Changing a nanobody at the surface of a bacterial response regulator

The target was a bacterial response regulator, or possibly one domain of it. Its binding site combined strand residues with neighboring helices and loops, presenting both nonpolar and charged groups.

Target sequence: MIKRILVIDDDEAIRKVFLLALEGTSFQVDTVSSGEKGIEMVQEQSYDLIYIDLKMPGMNGVDTLKKIRKINPDIPVYIITAYYGEFADQLTKAQADGLNFELMMKPLTMDQIVCLTRGILEGSTLY

Starting nanobody sequence: QVQLQESGGGLVQAGGSLRLSCAASGTIDKILLMGWYRQAPGKEREFVAAILDGGRTLYADSVKGRFTISRDNAKNTVYLQMNSLKPEDTAVYYCAVWVLNLRLNVAKLYWGQGTQVTVSS

Predicted structure:
């Protein structure tokens, strides 16, 4: 069974880092450049893990996730951000209101992406 | 695993003061934010105040000038000094703490069990 990952980030460099980091795995990785396109992908396909950048033009990552949760309430989601301080209240309030996600802080390394992704999708413990 | 221990709630007359505290313990690499939310019966949980790891503070408009948030980094403890209390401040107050795992660079939100504050007129 092939596990499917969606990466939603307007930054092409970040999308490429995810593709390169996960290239050696058996996971299928789809990337899109906007929240709106991410929602379309979730409507059309089943995903096992979603990464969403917080700060994007137009629809930000929290608003994107709210719409995704109307489609699928259970997919593990990580919101990616370098801007925790600017969005601290929004993120905390979203969790208090029951929006289910965790945070991944920039900068990202390839090892961190692989370790986190395998841990979530395979249940592996890494040393 | 992070544990939060809240204290300091109780019954107080309008105009009075209370000081809440919340101590975080367990496996803690770095705390990004410590803060307080409150929930009155029949209402949604609402933001009260937060303090970031750099010391920046945030307050809800309804408590500005009356409440002061502070932290003791050595004890991983956040405090909320609540002055000029009003019956409208009656609620369960919840500690909220964002903890960063430095190995994976992933942050997780932890909630306390809540402490009751009751302000009588």
């Amino acid at each position: 069974m092939i596990k499917r990952i969606l990466v939603i980030d307007d930054d092409e460099a970040i999308r490429k880092v995810f593709l390169l980091a996960l290239e050696g795995t058996s996971f299928q990785v789809d990337t899109v450049s906007s929240g709106e396109k991410g929602i379309e992908m979730v409507q059309e396909q089943s995903y096992d893990l979603i990464y969403i950048d917080l700060k994007m033009p137009g629809m930000n990552g929290v608003d994107t996730l709210k719409k995704i949760r109307k489609i699928n309430p259970d997919i593990p989601v990580y919101i990616i951000t370098a801007y925790y301080g600017e969005f601290a209240d929004q993120l905390t309030k979203a969790q208090a209101d029951g929006l289910n996600f965790e945070l991944m802080m920039k900068p990202l390394t390839m090892d961190q992406i692989v370790c986190l992704t395998r841990g979530i999708l395979e249940g592996s413990t890494l040393y | 695993q992070v544990q939060l221990q809240e204290s300091g709630g109780g019954l107080v007359q309008a105009g009075g003061s209370l000081r809440l505290s919340c101590a975080a313990s367990g496996t803690i690499d770095k705390i990004l934010l410590m803060g307080w939310y409150r929930q009155a019966p029949g209402k949604e949980r609402e933001f009260v105040a937060a303090i970031l790891d750099g010391g920046r503070t945030l307050y809800a408009d309804s408590v500005k000038g009356r409440f002061t948030i502070s932290r003791d980094n050595a004890k991983n403890t956040v405090y909320l000094q609540m002055n000029s209390l009003k019956p409208e401040d009656t609620a369960v107050y919840y500690c909220a703490v964002w903890v960063l795992n430095l190995r994976l660079n992933v942050a997780k939100l932890y909630w306390g069990q809540g402490t009751q504050v009751t302000v009588s007129s």

All structures and binding effects were predicted by computation, and none was measured. Each trial made two changes to the template, the best design so far, and was judged against it. Numbering runs sequentially along each chain and follows no antibody scheme. Target residues are labeled as such, and all others belong to the binder.

Trial 1 made Leu102Met/Asn105Asp in CDR3, the third binding loop. Leu102 had only grazed target Gln112, whereas Asn105 had packed against target Met105, paired with its backbone, and hydrogen-bonded to the backbones of target Met105 and Pro107. Predicted binding was much weaker, and no reliable pose emerged. Aspartate lacks the amide hydrogens that asparagine can donate to backbone carbonyls, a plausible cause.

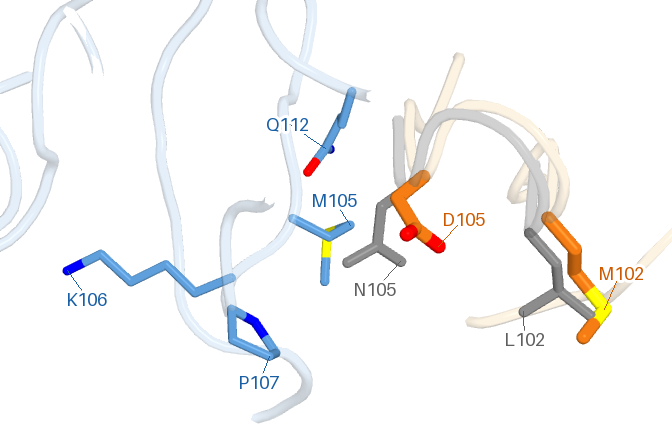
Asn105Asp and Leu102Met near target Met105, Pro107 and Gln112, with old side chains gray, new ones orange and target residues blue. In every panel, a dashed line is a polar contact in that particular model; the text counts only contacts that most of the models share.

Trial 2, Asn105Asp/Lys108Tyr, replaced the same asparagine along with a CDR3 lysine that had brushed target Glu102. The predicted effect was strongly negative, again without a dependable pose. Two such results cast suspicion on the shared aspartate, although it was never tested alone.

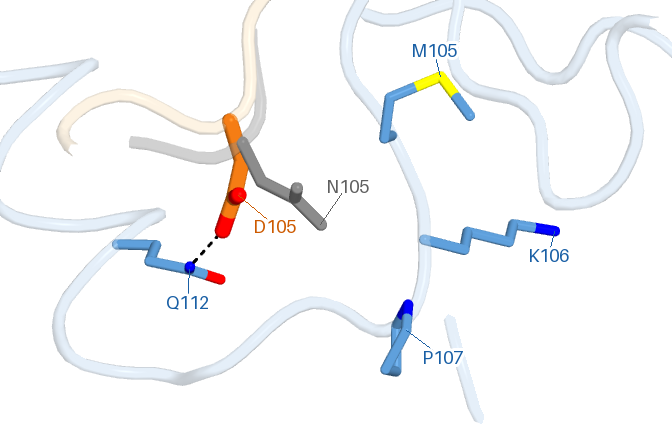
Asn105Asp beside target Met105, Lys106, Pro107 and Gln112.

In trial 3, Leu32Tyr/Arg56Tyr altered a CDR1 leucine resting on target Tyr84 and a CDR2 arginine just reaching target Gly85. Predicted affinity was lower. Tyr32 still met target Tyr84, while Tyr56 found no lasting partner, so the rings apparently added little. The contacts did not clearly explain the decline.

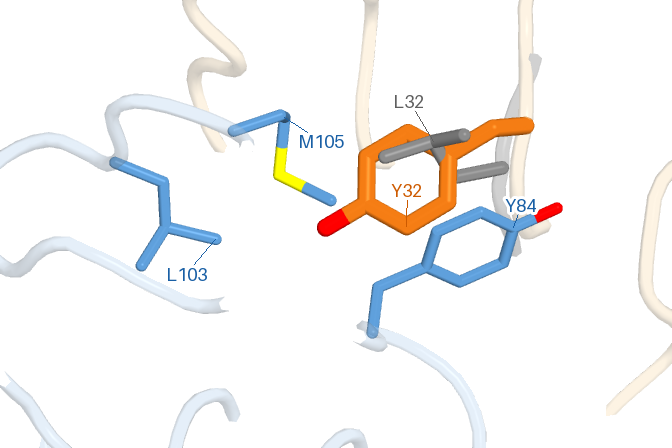
Leu32Tyr with target Tyr84, Leu103 and Met105.

Trial 4, Leu104Thr/Leu109Val, shortened two CDR3 leucines, the first lying against target Cys115 and the second against target Thr92 and Gln95. By the model, this variant was far less likely to bind, and it could not be placed reliably. Shorter side chains that branch close to the backbone may have failed to reach these helices.

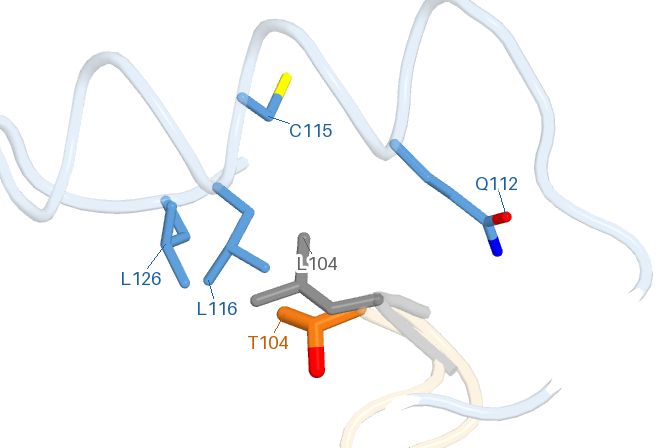
Leu104Thr among target Gln112, Cys115, Leu116 and Leu126.

Trial 5 introduced Leu32Phe/Val106Asn. Leu32 had contacted target Tyr84, and Val106 in CDR3 had packed against target Tyr78 and Leu116. The pair was predicted to destabilize the complex. Phe32 kept the old contact and Leu33 gained one with target Ala88, but Asn106 only skimmed its neighbors. A polar amide probably suited this largely nonpolar patch poorly.

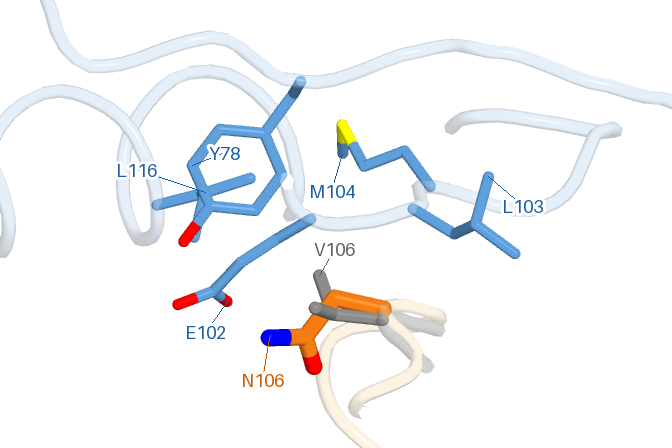
Val106Asn facing target Tyr78, Met104 and Leu116.

Trial 6, Leu104Thr/Val106Phe, revisited the leucine on target Cys115 and the valine on target Tyr78 and Leu116. Predicted binding was essentially unchanged, and the template was retained. Thr104 made only glancing contacts, and Arg103 lost its backbone hydrogen bond to target Gln112. Phe106, however, kept valine's partners and added target Glu102 and Met104, so a gain at one position may have offset a loss at the other.

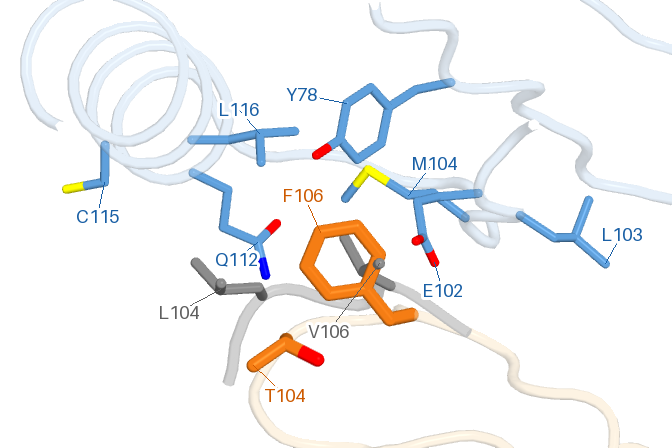
Val106Phe and Leu104Thr with target Tyr78, Met104, Cys115 and Leu116.

Trial 7 tested Trp98Phe/Asn105Trp. Trp98 in CDR3 had rested on target Leu91 and Leu103 and hydrogen-bonded to target Thr92, while Asn105 had held the target backbone. Predicted affinity was far lower, and no pose could be trusted. Phenylalanine cannot donate tryptophan's hydrogen bond, and a bulky ring at 105 probably could not reproduce the small amide's bonding.

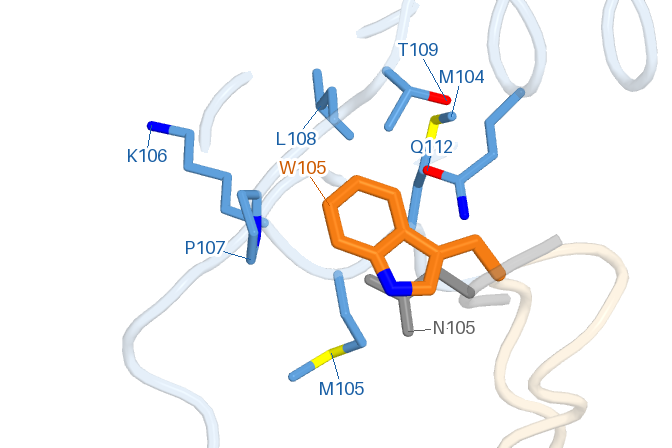
Asn105Trp, overlaid on the template's pose, near target Met105, Pro107 and Gln112.

In trial 8, Trp98Ser/Lys108Arg replaced that tryptophan and the lysine loosely touching target Glu102. The predicted effect was negative. Arg108 formed a salt bridge with target Glu102 and packed against it and target Tyr127, but Ser98 merely grazed target Tyr84. Losing the large ring's contacts likely outweighed the new charge pair.

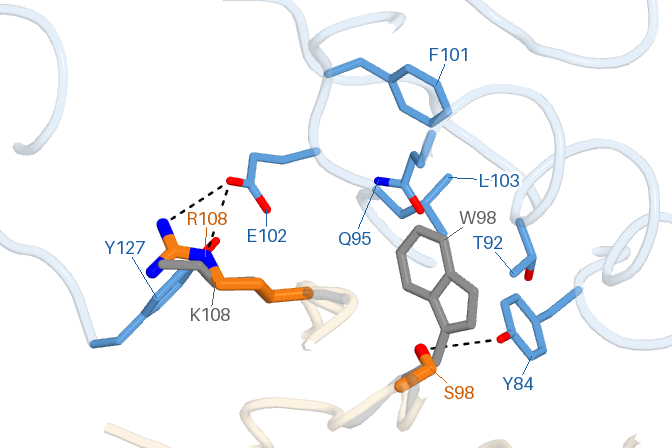
Trp98Ser and Lys108Arg with target Tyr84, Thr92, Glu102 and Tyr127.

Trial 9, Leu33Pro/Leu100Ile, changed a CDR1 leucine on target Tyr84 and a CDR3 leucine on target Met105. Predicted binding was weaker. Ile100 kept its partner, Pro33 met target Ala88 instead, and Leu58 replaced Phe47 against target Asp89. Proline restricts the backbone and may have reshaped CDR1 unfavorably.

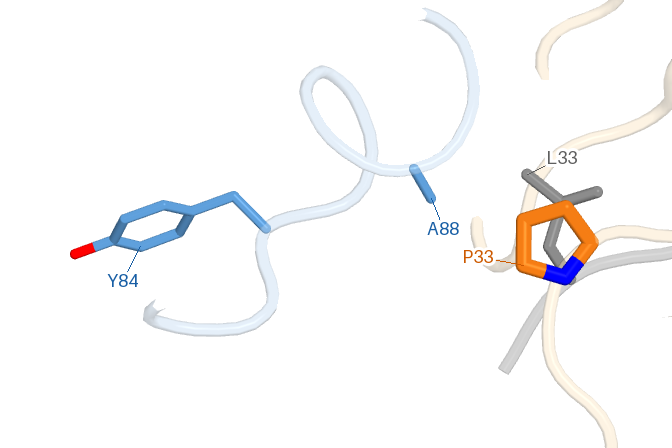
Leu33Pro beside target Tyr84 and Ala88.

Trial 10 made Leu58Ile/Trp98Arg. Leu58 in CDR2 had lacked a consistent partner, while Trp98 had engaged target Leu91, Thr92 and Leu103. These changes were predicted to stabilize the complex, and the variant became the template. In a shifted pose, Arg98 still packed against target Leu103, but also hydrogen-bonded to target Gln95 and formed a salt bridge with target Glu102. Target Asp89 gained packing from Ile58 and a salt bridge from Arg56, and the Leu109 backbone bonded to target Glu102. Framework residues Phe47 and Trp111 lost contacts with target Asp89 and Ala96, respectively. Arginine plausibly suited position 98 because its long stem can pack while its charged tip reaches polar groups.

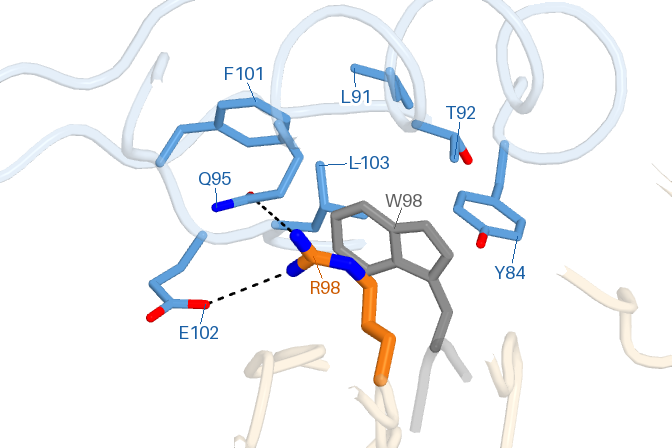
Trp98Arg among target Thr92, Gln95, Glu102 and Leu103.

Trial 11 applied Leu104Lys/Leu109Ile to this template. Leu104 had touched target Cys115, and Leu109 had lain against target Gln95 with its backbone bonded to target Glu102. Predicted affinity fell sharply. Ile109 preserved both interactions, but Lys104 scarcely reached target Gln112, and Val106 lost target Met104, although CDR2 gained contacts. A charge at a nonpolar patch seemed the likelier cause.

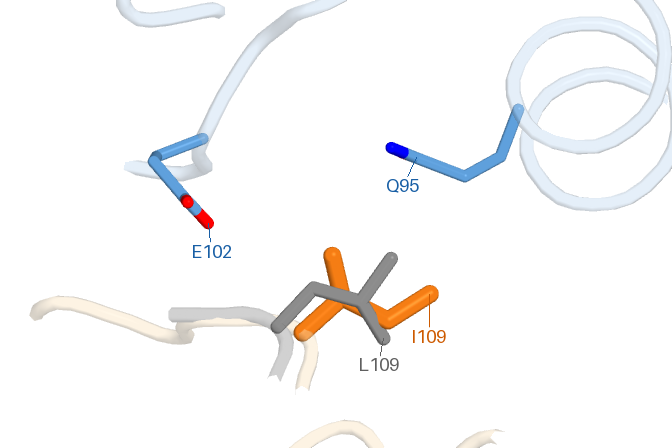
Leu109Ile next to target Gln95 and Glu102.

Trial 12 was Leu33Tyr/Arg103Tyr. In the template, Leu33 rested on target Thr92, and Arg103 in CDR3 bonded through its backbone to target Gln112. Predicted binding was stronger, and both changes were carried forward. Tyr33 kept target Thr92 and added packing and a hydrogen bond with target Gln95, while Tyr103 preserved the backbone bond. The contacts suggested a benefit from Tyr33, whose ring and hydroxyl could serve a partly polar helix face, but neither change was isolated.

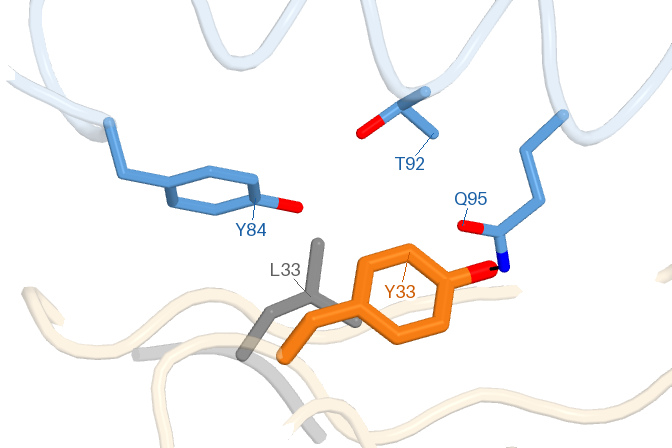
Leu33Tyr with target Tyr84, Thr92 and Gln95.

In trial 13, Asn105Phe/Ala107Ile enlarged two CDR3 residues that had packed and paired backbones with target Met105 and Leu103, respectively. The changes were predicted to destabilize the complex greatly. Both backbone pairings survived, and Ile107 also reached target Tyr84 and Met105. However, Phe105 lacked asparagine's side-chain bonds and packing, and Lys108 no longer packed against target Glu102. Extra nonpolar contact apparently could not make up for these losses.

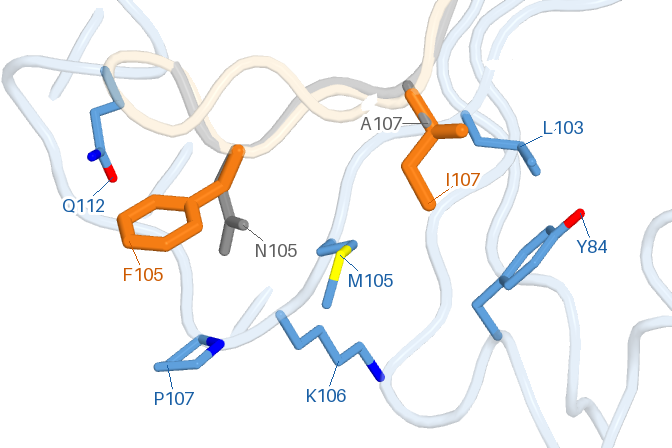
Asn105Phe and Ala107Ile near target Tyr84, Leu103, Met105 and Pro107.

Trial 14 introduced Asn101Phe/Val106Ala in CDR3. Asn101 had made no persistent contact, while Val106 had packed against target Tyr78, Met104 and Leu116. The model rated this variant more likely to bind, making it the template. Ala106 touched its surroundings only lightly, but Phe101 settled against target Tyr127, Gln1 against target Thr125 and Tyr127, and Leu100 against target Met105. Aromatic packing near the target's C-terminus may have repaid the loss at 106, or the smaller residue may have let the loop sit differently.

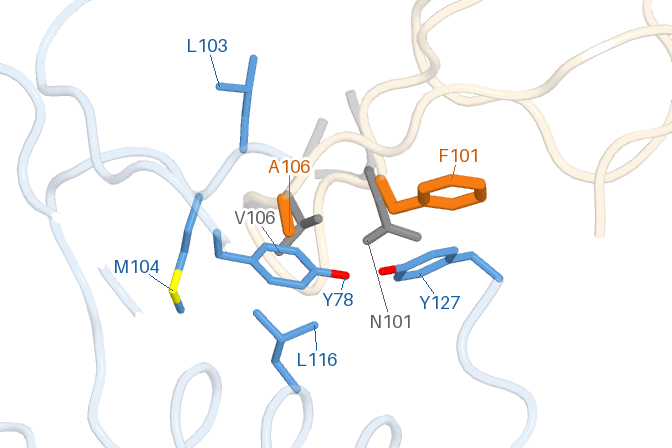
Val106Ala and Asn101Phe with target Tyr78, Met104, Leu116 and Tyr127.

Trial 15 tested Leu104Arg/Tyr110Trp. By now Leu104 sat among target Cys115, Leu116, Leu126 and Tyr127, whereas Tyr110 in CDR3 only brushed the last of these. The predicted effect was large and negative. Arg104 made faint contacts and Trp110 none that lasted. Although Ala106 gained target Leu116, Gln1 and Phe101 lost their packing on the target's tail. As with lysine, a charge at 104 probably disrupted a nonpolar cluster.

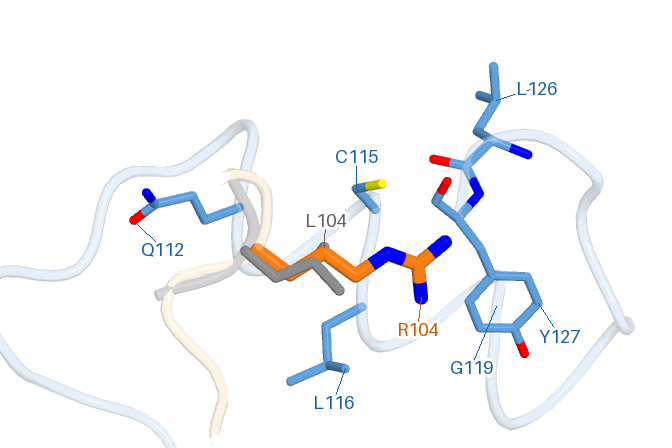
Leu104Arg among target Cys115, Leu116, Leu126 and Tyr127.

Trial 16, Phe101His/Lys108Met, replaced two residues lying against target Tyr127, of which Lys108 also formed a salt bridge with target Glu102. Binding was predicted to be far weaker, and the binder's placement became uncertain. Removing the charge pair and making the ring more polar could both have contributed.

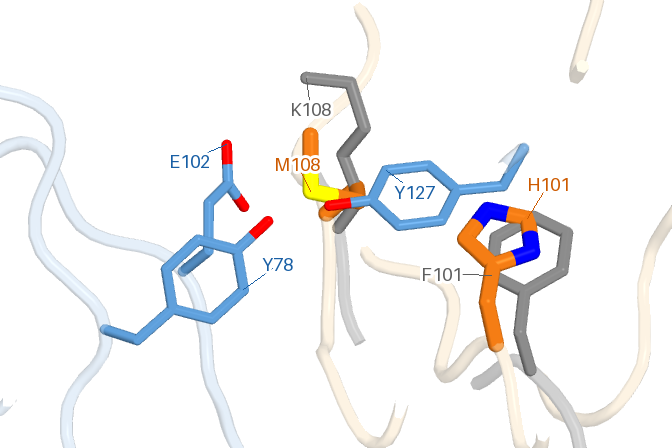
Lys108Met and Phe101His, overlaid on the template's pose, near target Tyr78, Glu102 and Tyr127.

In trial 17, Asn105Ser/Ala106Leu changed the asparagine bonded to target Met105 and Pro107 and the alanine loosely facing target Tyr78 and Leu116. Predicted affinity was much lower. Ser105 kept the bonds to target Met105 but lost its packing there and the bond to target Pro107. Leu106 met target Tyr78 and Tyr127. Despite some new packing elsewhere, Gln1 left the target's tail and Tyr33 lost its hydrogen bond. Serine was probably too short to replace asparagine, and leucine may have disturbed the tail.

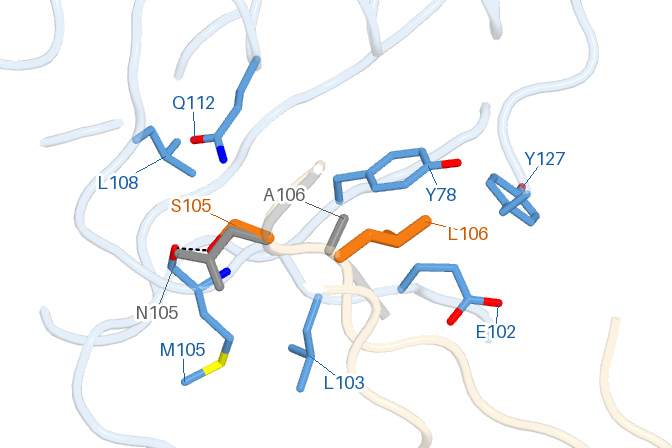
Asn105Ser and Ala106Leu with target Tyr78, Met105 and Tyr127.

Trial 18 made Tyr33His/Leu104Tyr. Tyr33 had engaged target Thr92 and Gln95, and Leu104 the cluster around target Cys115. The variant was less likely to bind, by the model. His33 hydrogen-bonded to target Tyr84 and Gln95 but gave up its packing. Tyr104 kept leucine's partners except target Tyr127, which Gln1 also lost. Tyr103 and Ala106 gained packing, but Tyr103 lost its hydrogen bonds to target Gln112 and Leu126. Reduced packing at 33 or a bulkier fit at 104 could have been responsible.

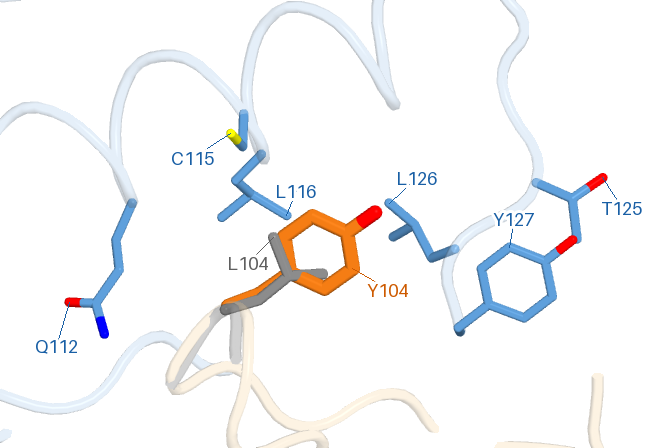
Leu104Tyr beside target Cys115, Leu116, Leu126 and Tyr127.

The best design overall came from trial 14 and carried Leu33Tyr/Leu58Ile/Trp98Arg/Asn101Phe/Arg103Tyr/Val106Ala. Its predicted binding was far stronger than that of the starting nanobody, and its interface was modelled with confidence.

Final sequence: QVQLQESGGGLVQAGGSLRLSCAASGTIDKILYMGWYRQAPGKEREFVAAILDGGRTIYADSVKGRFTISRDNAKNTVYLQMNSLKPEDTAVYYCAVRVLFLYLNAAKLYWGQGTQVTVSS

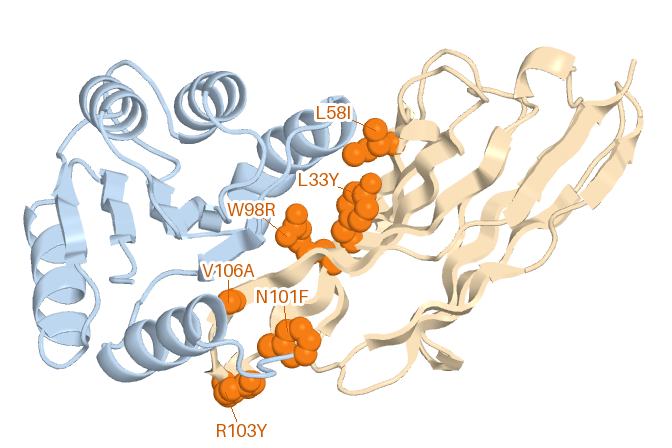
The final complex, with the target pale blue, the binder pale orange and side chains differing from the start as orange spheres.

Because changes came in pairs, the preferences at single positions remained inferences. The predictions favored a CDR3 that paired with the target strand through Asn105 and Ala107, with the asparagine amide adding bonds to the target backbone. They favored leucine at 104 for the nonpolar cluster around target Cys115, phenylalanine at 101 against target Tyr127, and positive Arg98 and Lys108 beside target Glu102. Along the helix, they favored Tyr33 on target Thr92 and Gln95, supported by Ile58 and Leu109 packing and by Arg56 pairing with target Asp89. Position 106 accepted alanine or phenylalanine in particular combinations, so size alone was a poor guide. The predictions argued against replacing Asn105, putting a positive charge at 104, shortening Leu104 and Leu109 together, or introducing serine at 98, asparagine at 106 or proline at 33.